# A nanobody against the helix and sheet of a DUF4136 protein

A phenylalanine on a short helix marks this site on a DUF4136 domain-containing protein from Bacteroidota. Beside it lie a β-sheet of mixed polar and nonpolar residues and a loop bearing a methionine. The binder is a 116-residue nanobody, numbered sequentially rather than by an antibody scheme.

Target: MKKIIVTMVMALMTVISLEAQSFNTQIGEAQSFYKSGDLHGTRFALQTALNEIDRAIGAEILKIIPEKMDDMIFVESDDNITATSMGFAGLFVSRSYLSEGKNASITIISDAPFLTGINAILALPSFASDPNQKKIKVGNNRALLQKSEDETGEISWDVQLPFGSTLLTFHCEGVKDEKTIIDMANTIPMDKIARFAQ

Starting binder: EVKLVESGGGLVQPGGSLRLSCAASGSLSHLLIVGWYRQTPGKQRDLVADILTMGFTYYGDSVKGRFTISRDNTKNTVYLQMNSLKPEDTAVYYCYGNNYSGNEYWGQGTQVTVSS

Co-folded model of the target and the binder:
């Protein structure tokens, strides 16, 4: 009993120590580089430390994102947090959902470069002349809804929801009813997510 | 799984045009973001252009106004139309995709050389 408890505590402390050591190591390296006049090294170490904070933020967001979408259940092994990717200076968080014949995903991208175009369309009073594209509301947020059909006739939906400097995308396949898509999107706790990713 | 294969690279004169294509072996509709990066020897890959599922685009500053990205989900193909090419555009161009789960896919690259 005591050996097992000590082993589990040491394993947990090791994980916590490695994460804290990585952040603290980068802060210490930044201080050392600054003292020696290496401003490039200083900046790199500080950026690495910020990436560790972004991963922690992503972990909090995953705790908030719904575990169900309609009758679809999230696929825990597909949960993903990526910091600083593809020239984006931000956080990439995703969760996937599955049931027979249906799938969906929520993707959150901080500091997303696409927001200017999306916000410009949302500001126009007459966007929705295309029956496959429309403005919708998700809670207190405006979003763009797109219906698409692939070469096999399979229908998919995309909801693009900008908030602050962040883009949330909800994607769904295997659902034909638009109201079901909007209802699923409205289960996303945007107020809670915005506290971490705005 | 998605595999990306580039084509359309080659040698072109300054001021000329090229169109790059990127064929996806899986459904392109499963990719949230697709785009193009380029790399010169000894340097990091630079963003050229990205396109989102609804067609919203982003361009690197050095190519804005000269290059146009588009995606055709029915043909599973992403295009990069490159106009007014400059010697500085000489690079290996990589097709790139990111799915809704954050997985990255990269092509093997195609060489573009701009010289007289």
């Amino acid at each position: 009993m005591k050996k097992i408890i000590v082993t589990m505590v040491m394993a947990l402390m090791t994980v916590i120590s490695l994460e804290a050591q990585s952040f603290n190591t980068q802060i210490g390296e930044a201080q050392s580089f600054y003292k020696s006049g290496d401003l490039h090294g200083t900046r790199f170490a500080l950026q690495t430390a910020l990436n560790e904070i972004d991963r922690a933020i992503g972990a909090e967001i995953l705790k908030i994102i719904p575990e169900k979408m309609d009758d679809m259940i999230f696929v825990e092994s597909d949960d993903n947090i990526t910091a600083t990717s593809m020239g984006f200076a931000g956080l990439f968080v995703s969760r996937s959902y599955l049931s027979e014949g249906k799938n969906a995903s929520i993707t959150i991208i901080s500091d997303a470069p696409f927001l200017t175009g999306i916000n410009a369309i949302l500001a126009l009073p007459s966007f929705a002349s295309d029956p496959n594209q429309k403005k919708i509301k998700v809670g207190n947020n405006r979003a763009l809804l797109q219906k698409s059909e692939d070469e096999t006739g399979e229908i998919s939906w995309d909801v693009q929801l900008p908030f602050g400097s962040t883009l949330l995308t909800f994607h769904c396949e295997g659902v034909k009813d638009e109201k079901t898509i909007i209802d699923m999107a409205n289960t996303i706790p945007m107020d809670k997510i915005a506290r971490f990713a705005q | 799984e998605v595999k990306l294969v580039e084509s359309g690279g080659g040698l072109v004169q300054p001021g000329g045009s090229l169109r790059l294509s990127c064929a996806a072996s899986g459904s392109l509709s499963h990719l949230l973001i697709v785009g193009w990066y380029r790399q010169t020897p000894g340097k990091q890959r630079d963003l050229v252009a990205d396109i989102l599922t609804m067609g919203f685009t982003y361009y690197g500053d050095s190519v804005k106004g000269r290059f146009t990205i588009s995606r055709d989900n029915t043909k599973n193909t992403v295009y990069l139309q490159m106009n007014s090419l400059k010697p500085e555009d000489t690079a290996v161009y990589y097709c790139y995709g990111n799915n809704y789960s954050g997985n990255e896919y990269w092509g093997q690259g195609t060489q573009v050389t701009v010289s007289s």

Every structure and binding effect here comes from computation, not measurement. Each mutant carries replacements in the binder and is compared with the incumbent, the best design so far.

## The sheet around Asp158 and His171

We begin with T53N + Y96F. The binder's Thr53, in CDR2, hydrogen-bonds to the target's Gln160, and Tyr96, in CDR3, rests on the target's Met86. The mutant's predicted complex is tighter than the starting one, so it becomes the incumbent. Asn53 bonds to the target's Asp158 instead, Phe96 makes no lasting contact, and the binder's Ser27 gains a bond to the target's Glu151. The amide may suit this polar patch, but neither replacement is tested alone.

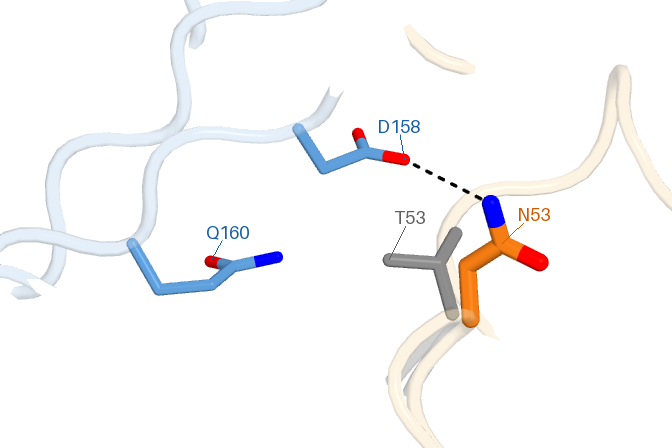
T53N beside Asp158 and Gln160, with the old side chain gray, the new one orange and target residues blue. Here and below, any dashes link polar atoms that lie close in one sampled model; a bond that most other predictions lack is treated as absent in the text.

N53K + Y100N alters that asparagine and CDR3's Tyr100, which lies against the target's Thr169 and His171, hydrogen-bonds to Asp158 and His171, and bonds through its backbone to Thr107. With this pair, the binder's predicted rank falls far below the incumbent's. Lys53 forms a salt bridge with Asp158, but Asn100 keeps only the backbone bond. The salt bridge probably cannot make up for the missing ring.

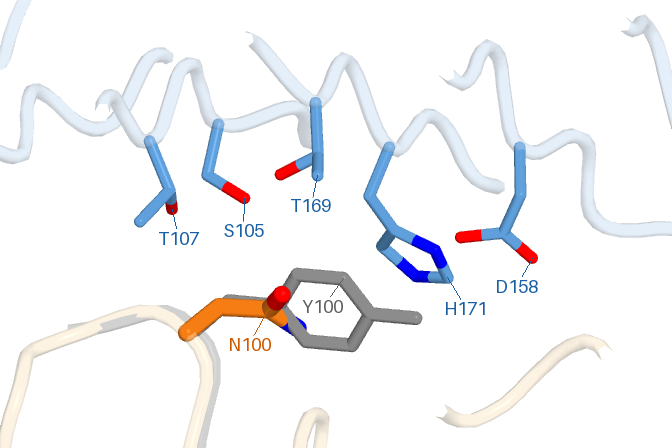
Y100N near the target's Thr107, Asp158, Thr169 and His171.

Y100H replaces the same tyrosine alone. Once it is introduced, the modelled interaction persists essentially unaltered, and the incumbent stays. His100 keeps the backbone bond and both packs against and bonds to the target's His171, while losing Asp158 and Thr169. A polar aromatic ring against His171 may therefore be what counts.

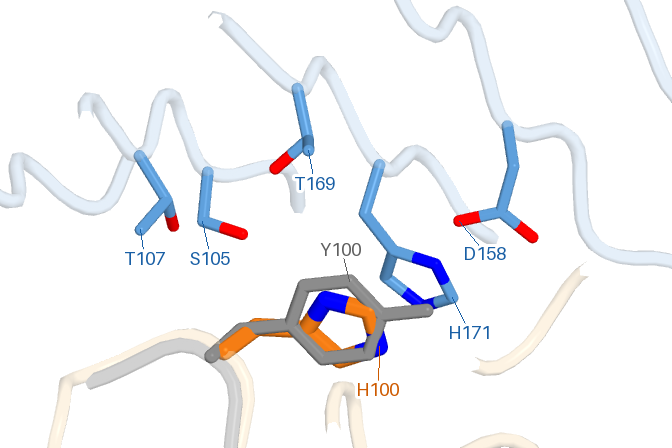
Y100H with the target's Thr107, Asp158, Thr169 and His171.

L52I + M54I changes CDR2, where Leu52 touches the target's Phe114 and Met54 spreads over Gln133, Leu144, Gln146, Asp158 and Gln160. The predicted effect is a looser hold. Ile52 still meets Phe114, but Ile54 reaches only Gln146 and Gln160. A short, β-branched side chain probably covers the sheet less well than flexible methionine.

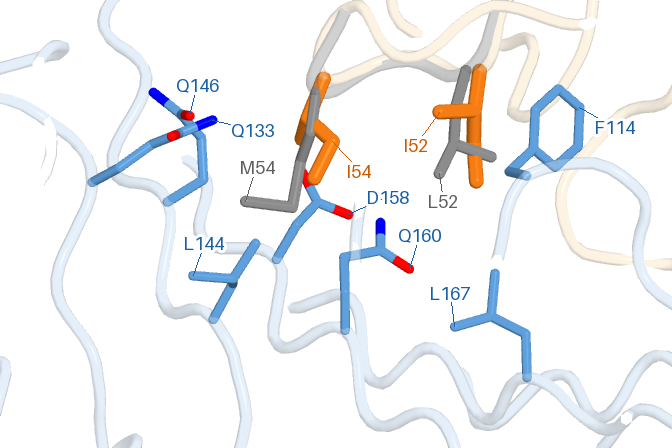
M54I and L52I among the target's Phe114, Leu144, Gln146, Asp158 and Gln160.

I33M + Y100K replaces CDR1's Ile33, which leans on the target's Phe114, and the tyrosine over His171. If the binder acquires both, the complex is expected to be far less stable. No reliable binding geometry emerges, so contacts cannot explain the result. Losing the ring at position 100 is a plausible cause, though Met33 may contribute.

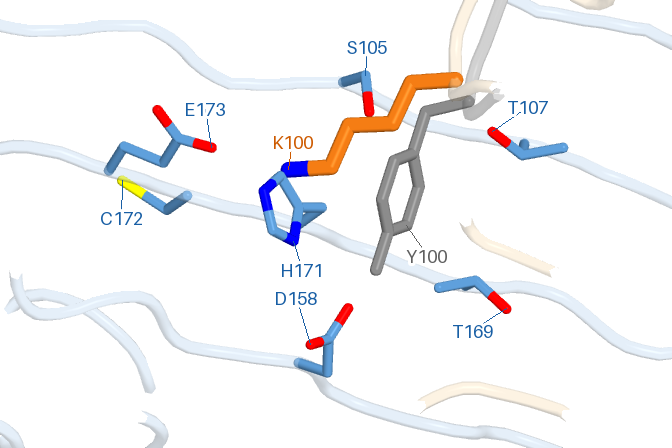
Y100K, laid onto the incumbent's pose, near the target's Asp158, Thr169 and His171.

## The helix bearing Phe114

L52S + F56L shrinks two CDR2 residues: Leu52, against the target's Phe114, and Phe56, against Phe114, Gly117, Ile118, Ile121 and Leu144. This complex is predicted to be much looser than the incumbent's. Ser52 still touches Phe114, but Leu56 retains only Ile118 and Ile121. Together the smaller side chains probably leave this hydrophobic surface underfilled.

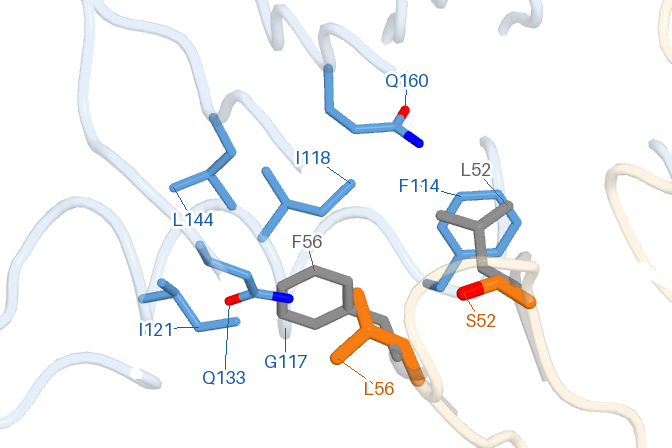
F56L and L52S beside the target's Phe114, Gly117, Ile118, Ile121 and Leu144.

L52Q + S101A pairs that leucine on Phe114 with CDR3's Ser101, whose backbone bonds to the target's Asn80. The mutant is predicted to rank far below the incumbent. Gln52 keeps Phe114 and adds a bond to Gln160, and Ala101 keeps the backbone bond. However, the binder's Leu32 leaves the target's Thr107 and Thr169, and its Tyr58 leaves Phe114. A polar amide beside the helix may unsettle the fit, as may losing the serine hydroxyl.

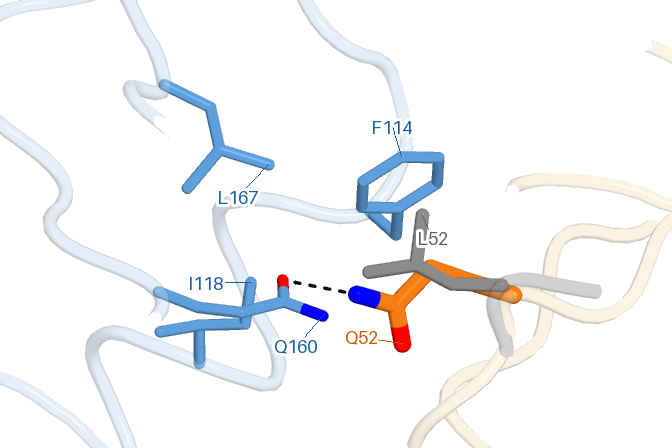
L52Q among the target's Phe114, Ile118, Gln160 and Leu167.

In Y58F + N98D, CDR2's Tyr58 starts against the target's Pro113 and Phe114, while CDR3's Asn98 only grazes Phe92. Once both replacements are introduced, the predicted interaction weakens sharply. The binder finds no dependable position, leaving no contacts to interpret. A charge beside Phe92 could be costly, but Asp98 is not tested alone.

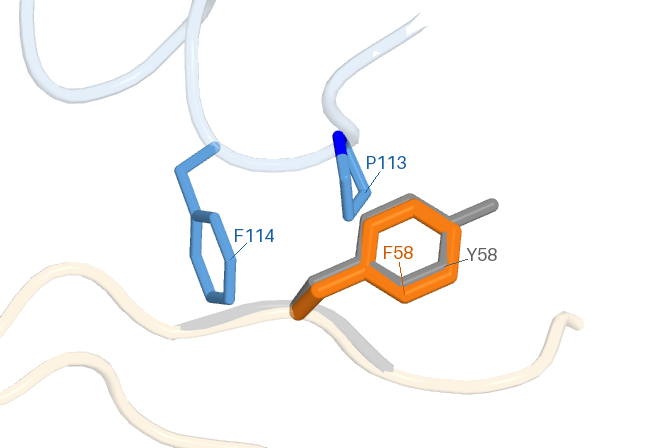
Y58F, laid onto the incumbent's pose, beside the target's Pro113 and Phe114.

## Along the sheet from Phe92 to Glu173

N98I + G102F enlarges two CDR3 residues: Asn98 skims the target's Phe92, and Gly102 skims Asn80 and Phe92. The predicted hold is neither tighter nor looser, so the pair is not kept. Ile98 just brushes Phe88, while Phe102 covers Asn80, Phe92, Val93, Ser94 and Thr107. Covering polar groups may offset the extra packing, though the contacts do not settle this.

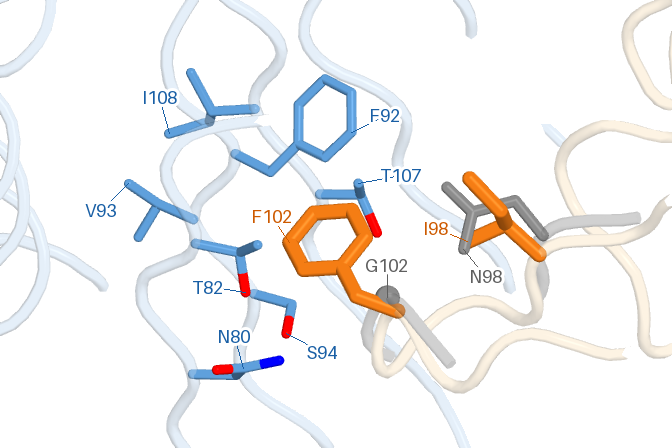
G102F and N98I near the target's Asn80, Phe92, Ser94 and Thr107.

H30R replaces a CDR1 histidine that hydrogen-bonds to the target's Glu173. With it, the complex is expected to be about as stable as before, and the incumbent remains. Arg30 makes no persistent contact despite its complementary charge. The original bond probably contributes little.

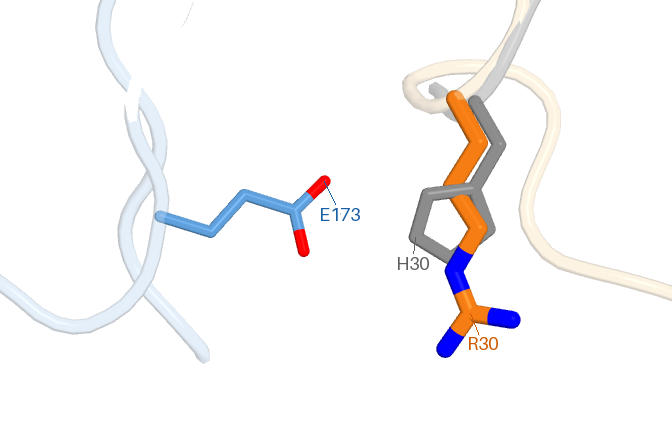
H30R beside the target's Glu173.

Y100L + G102I returns to the tyrosine over the target's Thr169 and His171 and the glycine near Asn80 and Phe92. The resulting complex is predicted to be far looser than the incumbent's, and its arrangement is too uncertain to yield contacts. Leucine lacks the polar ring shared by tyrosine and histidine, although β-branched Ile102 could also strain the loop.

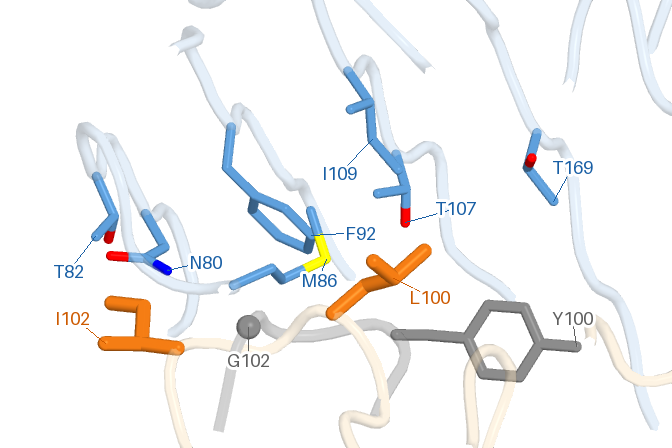
Y100L and G102I, laid onto the incumbent's pose, near the target's Asn80, Phe92, Thr107 and Thr169.

## The borders of the interface

Y58N replaces the tyrosine lying against the target's Pro113 and Phe114. With it, the binder is predicted to rank above the incumbent, and takes its place. Asn58 touches both residues, and the binder's Asn76 gains a bond to the target's Glu151. The ring is evidently dispensable in the model, although these contacts do not clearly explain the gain.

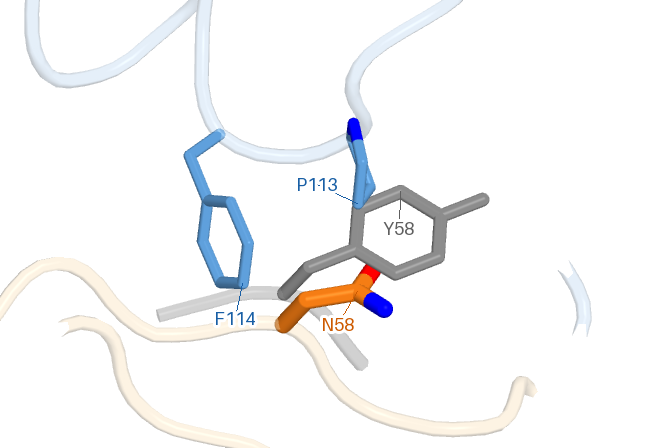
Y58N beside the target's Pro113 and Phe114.

T57F + N98L changes CDR2's Thr57, which grazes the target's Phe114, and Asn98, now just within reach of Met86 and Phe88. Once the pair is introduced, the modelled interaction strengthens, and both replacements enter the incumbent. Phe57 still makes only glancing contact, whereas Leu98 settles against Phe88 and Phe92. Leucine plausibly reaches this aromatic patch better than the earlier isoleucine, but its contribution cannot be separated from that of Phe57.

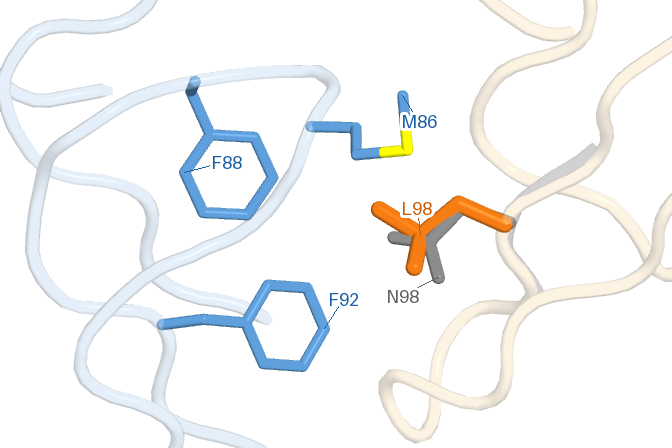
N98L among the target's Met86, Phe88 and Phe92.

S29R lengthens a CDR1 serine that hardly touches the target's Asp150, His171 and Glu173. The predicted hold is about the same, and serine stays. Arg29 forms salt bridges with Asp150 and Glu173, bonds to Ser156 and lies against Glu154. The cost of shedding water and immobilizing a long side chain may cancel these gains.

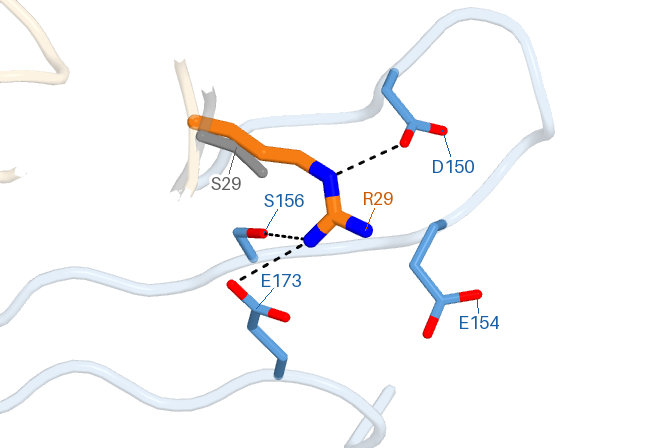
S29R among the target's Asp150, Glu154, Ser156 and Glu173.

## Between the helix and the sheet

D50G removes a CDR2 side chain that rests against the target's Phe114. If the binder acquires it, the complex is expected to be less stable. Gly50 scarcely reaches Phe114, and the binder's Met54 shifts from the target's Gln146 and Ser148 toward Phe127, Gln133 and Leu144. Asp50 may both fill space and help position CDR2.

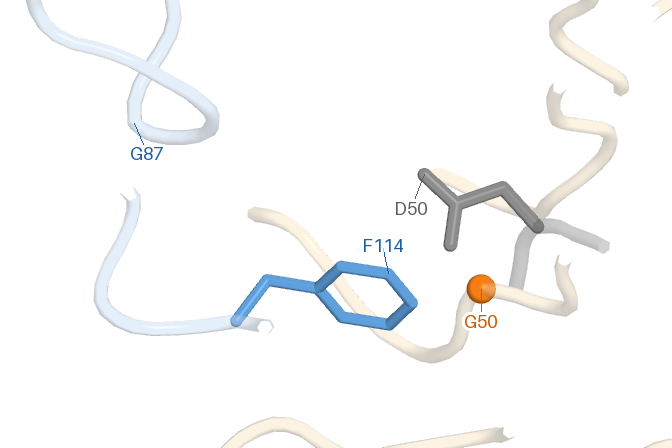
D50G near the target's Gly87 and Phe114.

I33W + F57L changes Ile33, which packs against the target's Phe114, and Phe57, which only brushes it. The predicted complex is looser than the incumbent's. Leu57 remains marginal, while Trp33 contacts Phe88, Ile109, Pro113 and Phe114. Meanwhile, the binder's Leu32 loses the target's Thr107, and its Ser101 loses a backbone bond to Ser94. The bulky indole may nudge neighboring loops off the sheet.

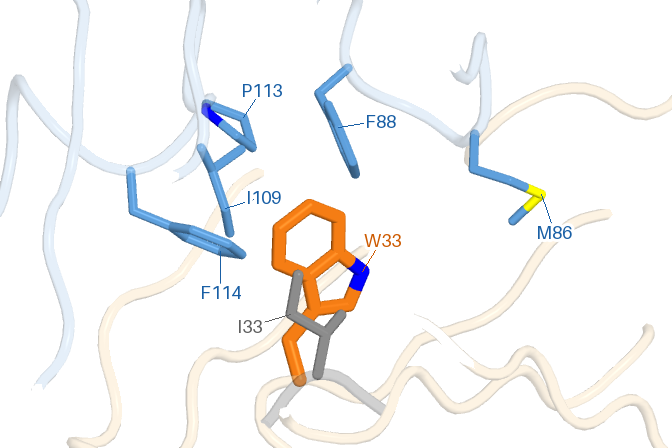
I33W among the target's Phe88, Ile109, Pro113 and Phe114.

M54N + G102H replaces the glycine near the target's Asn80 and Phe92, and Met54, which now spans Gln146 to Ser148 and Ser156 to Asp158, with a backbone bond to Gln146. The mutant's predicted rank is far below the incumbent's. Asn54 bonds to Gln133 and Gln160 but covers much less sheet. His102 packs on Thr82, Ser85 and Phe92 and bonds to Ser85, while the binder's Ser101 loses its bonds to Ser94 and Ser96. Either the lost methionine or a disturbed CDR3 could be responsible.

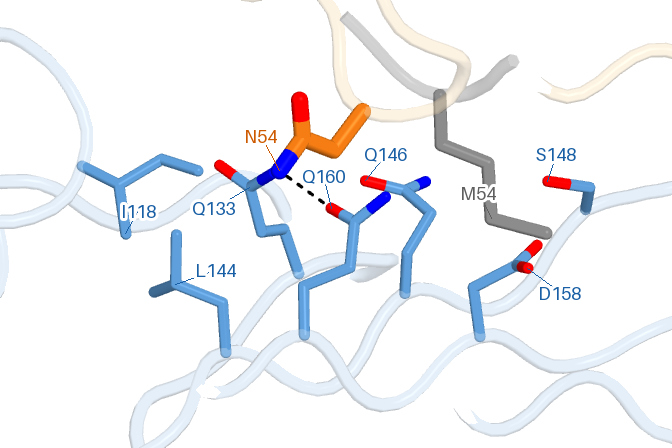
M54N near the target's Gln133, Gln146, Asp158 and Gln160.

## What the target asks of a binder

The best design carries T53N + T57F + Y58N + Y96F + N98L. It is predicted to bind far better than the starting nanobody, with a confidently modelled interface.

Final binder: EVKLVESGGGLVQPGGSLRLSCAASGSLSHLLIVGWYRQTPGKQRDLVADILNMGFFNYGDSVKGRFTISRDNTKNTVYLQMNSLKPEDTAVYYCFGLNYSGNEYWGQGTQVTVSS

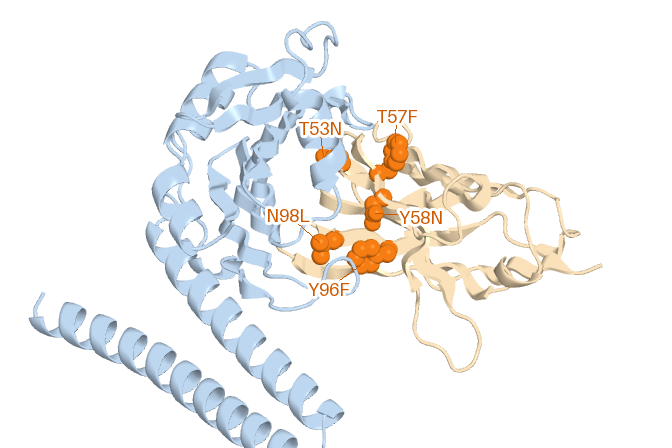
The final complex, with the target pale blue, the binder pale orange and side chains that differ from the start as orange spheres.

The predictions favor close packing around the target's Phe114, supplied by the binder's Ile33, Asp50, Leu52 and aromatic Phe56, with a compact asparagine at position 58. On the sheet, they favor a long, flexible methionine at binder position 54 and a polar ring, tyrosine or histidine, at 100 against the target's His171. The binder's Leu98 provides nonpolar contact with the target's Phe88 and Phe92, and its Ser101 bonds to Asn80, Ser94 and Ser96. Framework residues Tyr37, Arg45 and Trp106 surround the target's Met86, though none is varied here.

The predictions argue against emptying binder position 50. With less certainty, because the replacements come in pairs, they discourage smaller side chains at 54 or 56, polar ones at 52, tryptophan at 33, aspartate at 98 and loss of the ring at 100. Arginines near the target's acidic rim bring no predicted gain, even when they form salt bridges.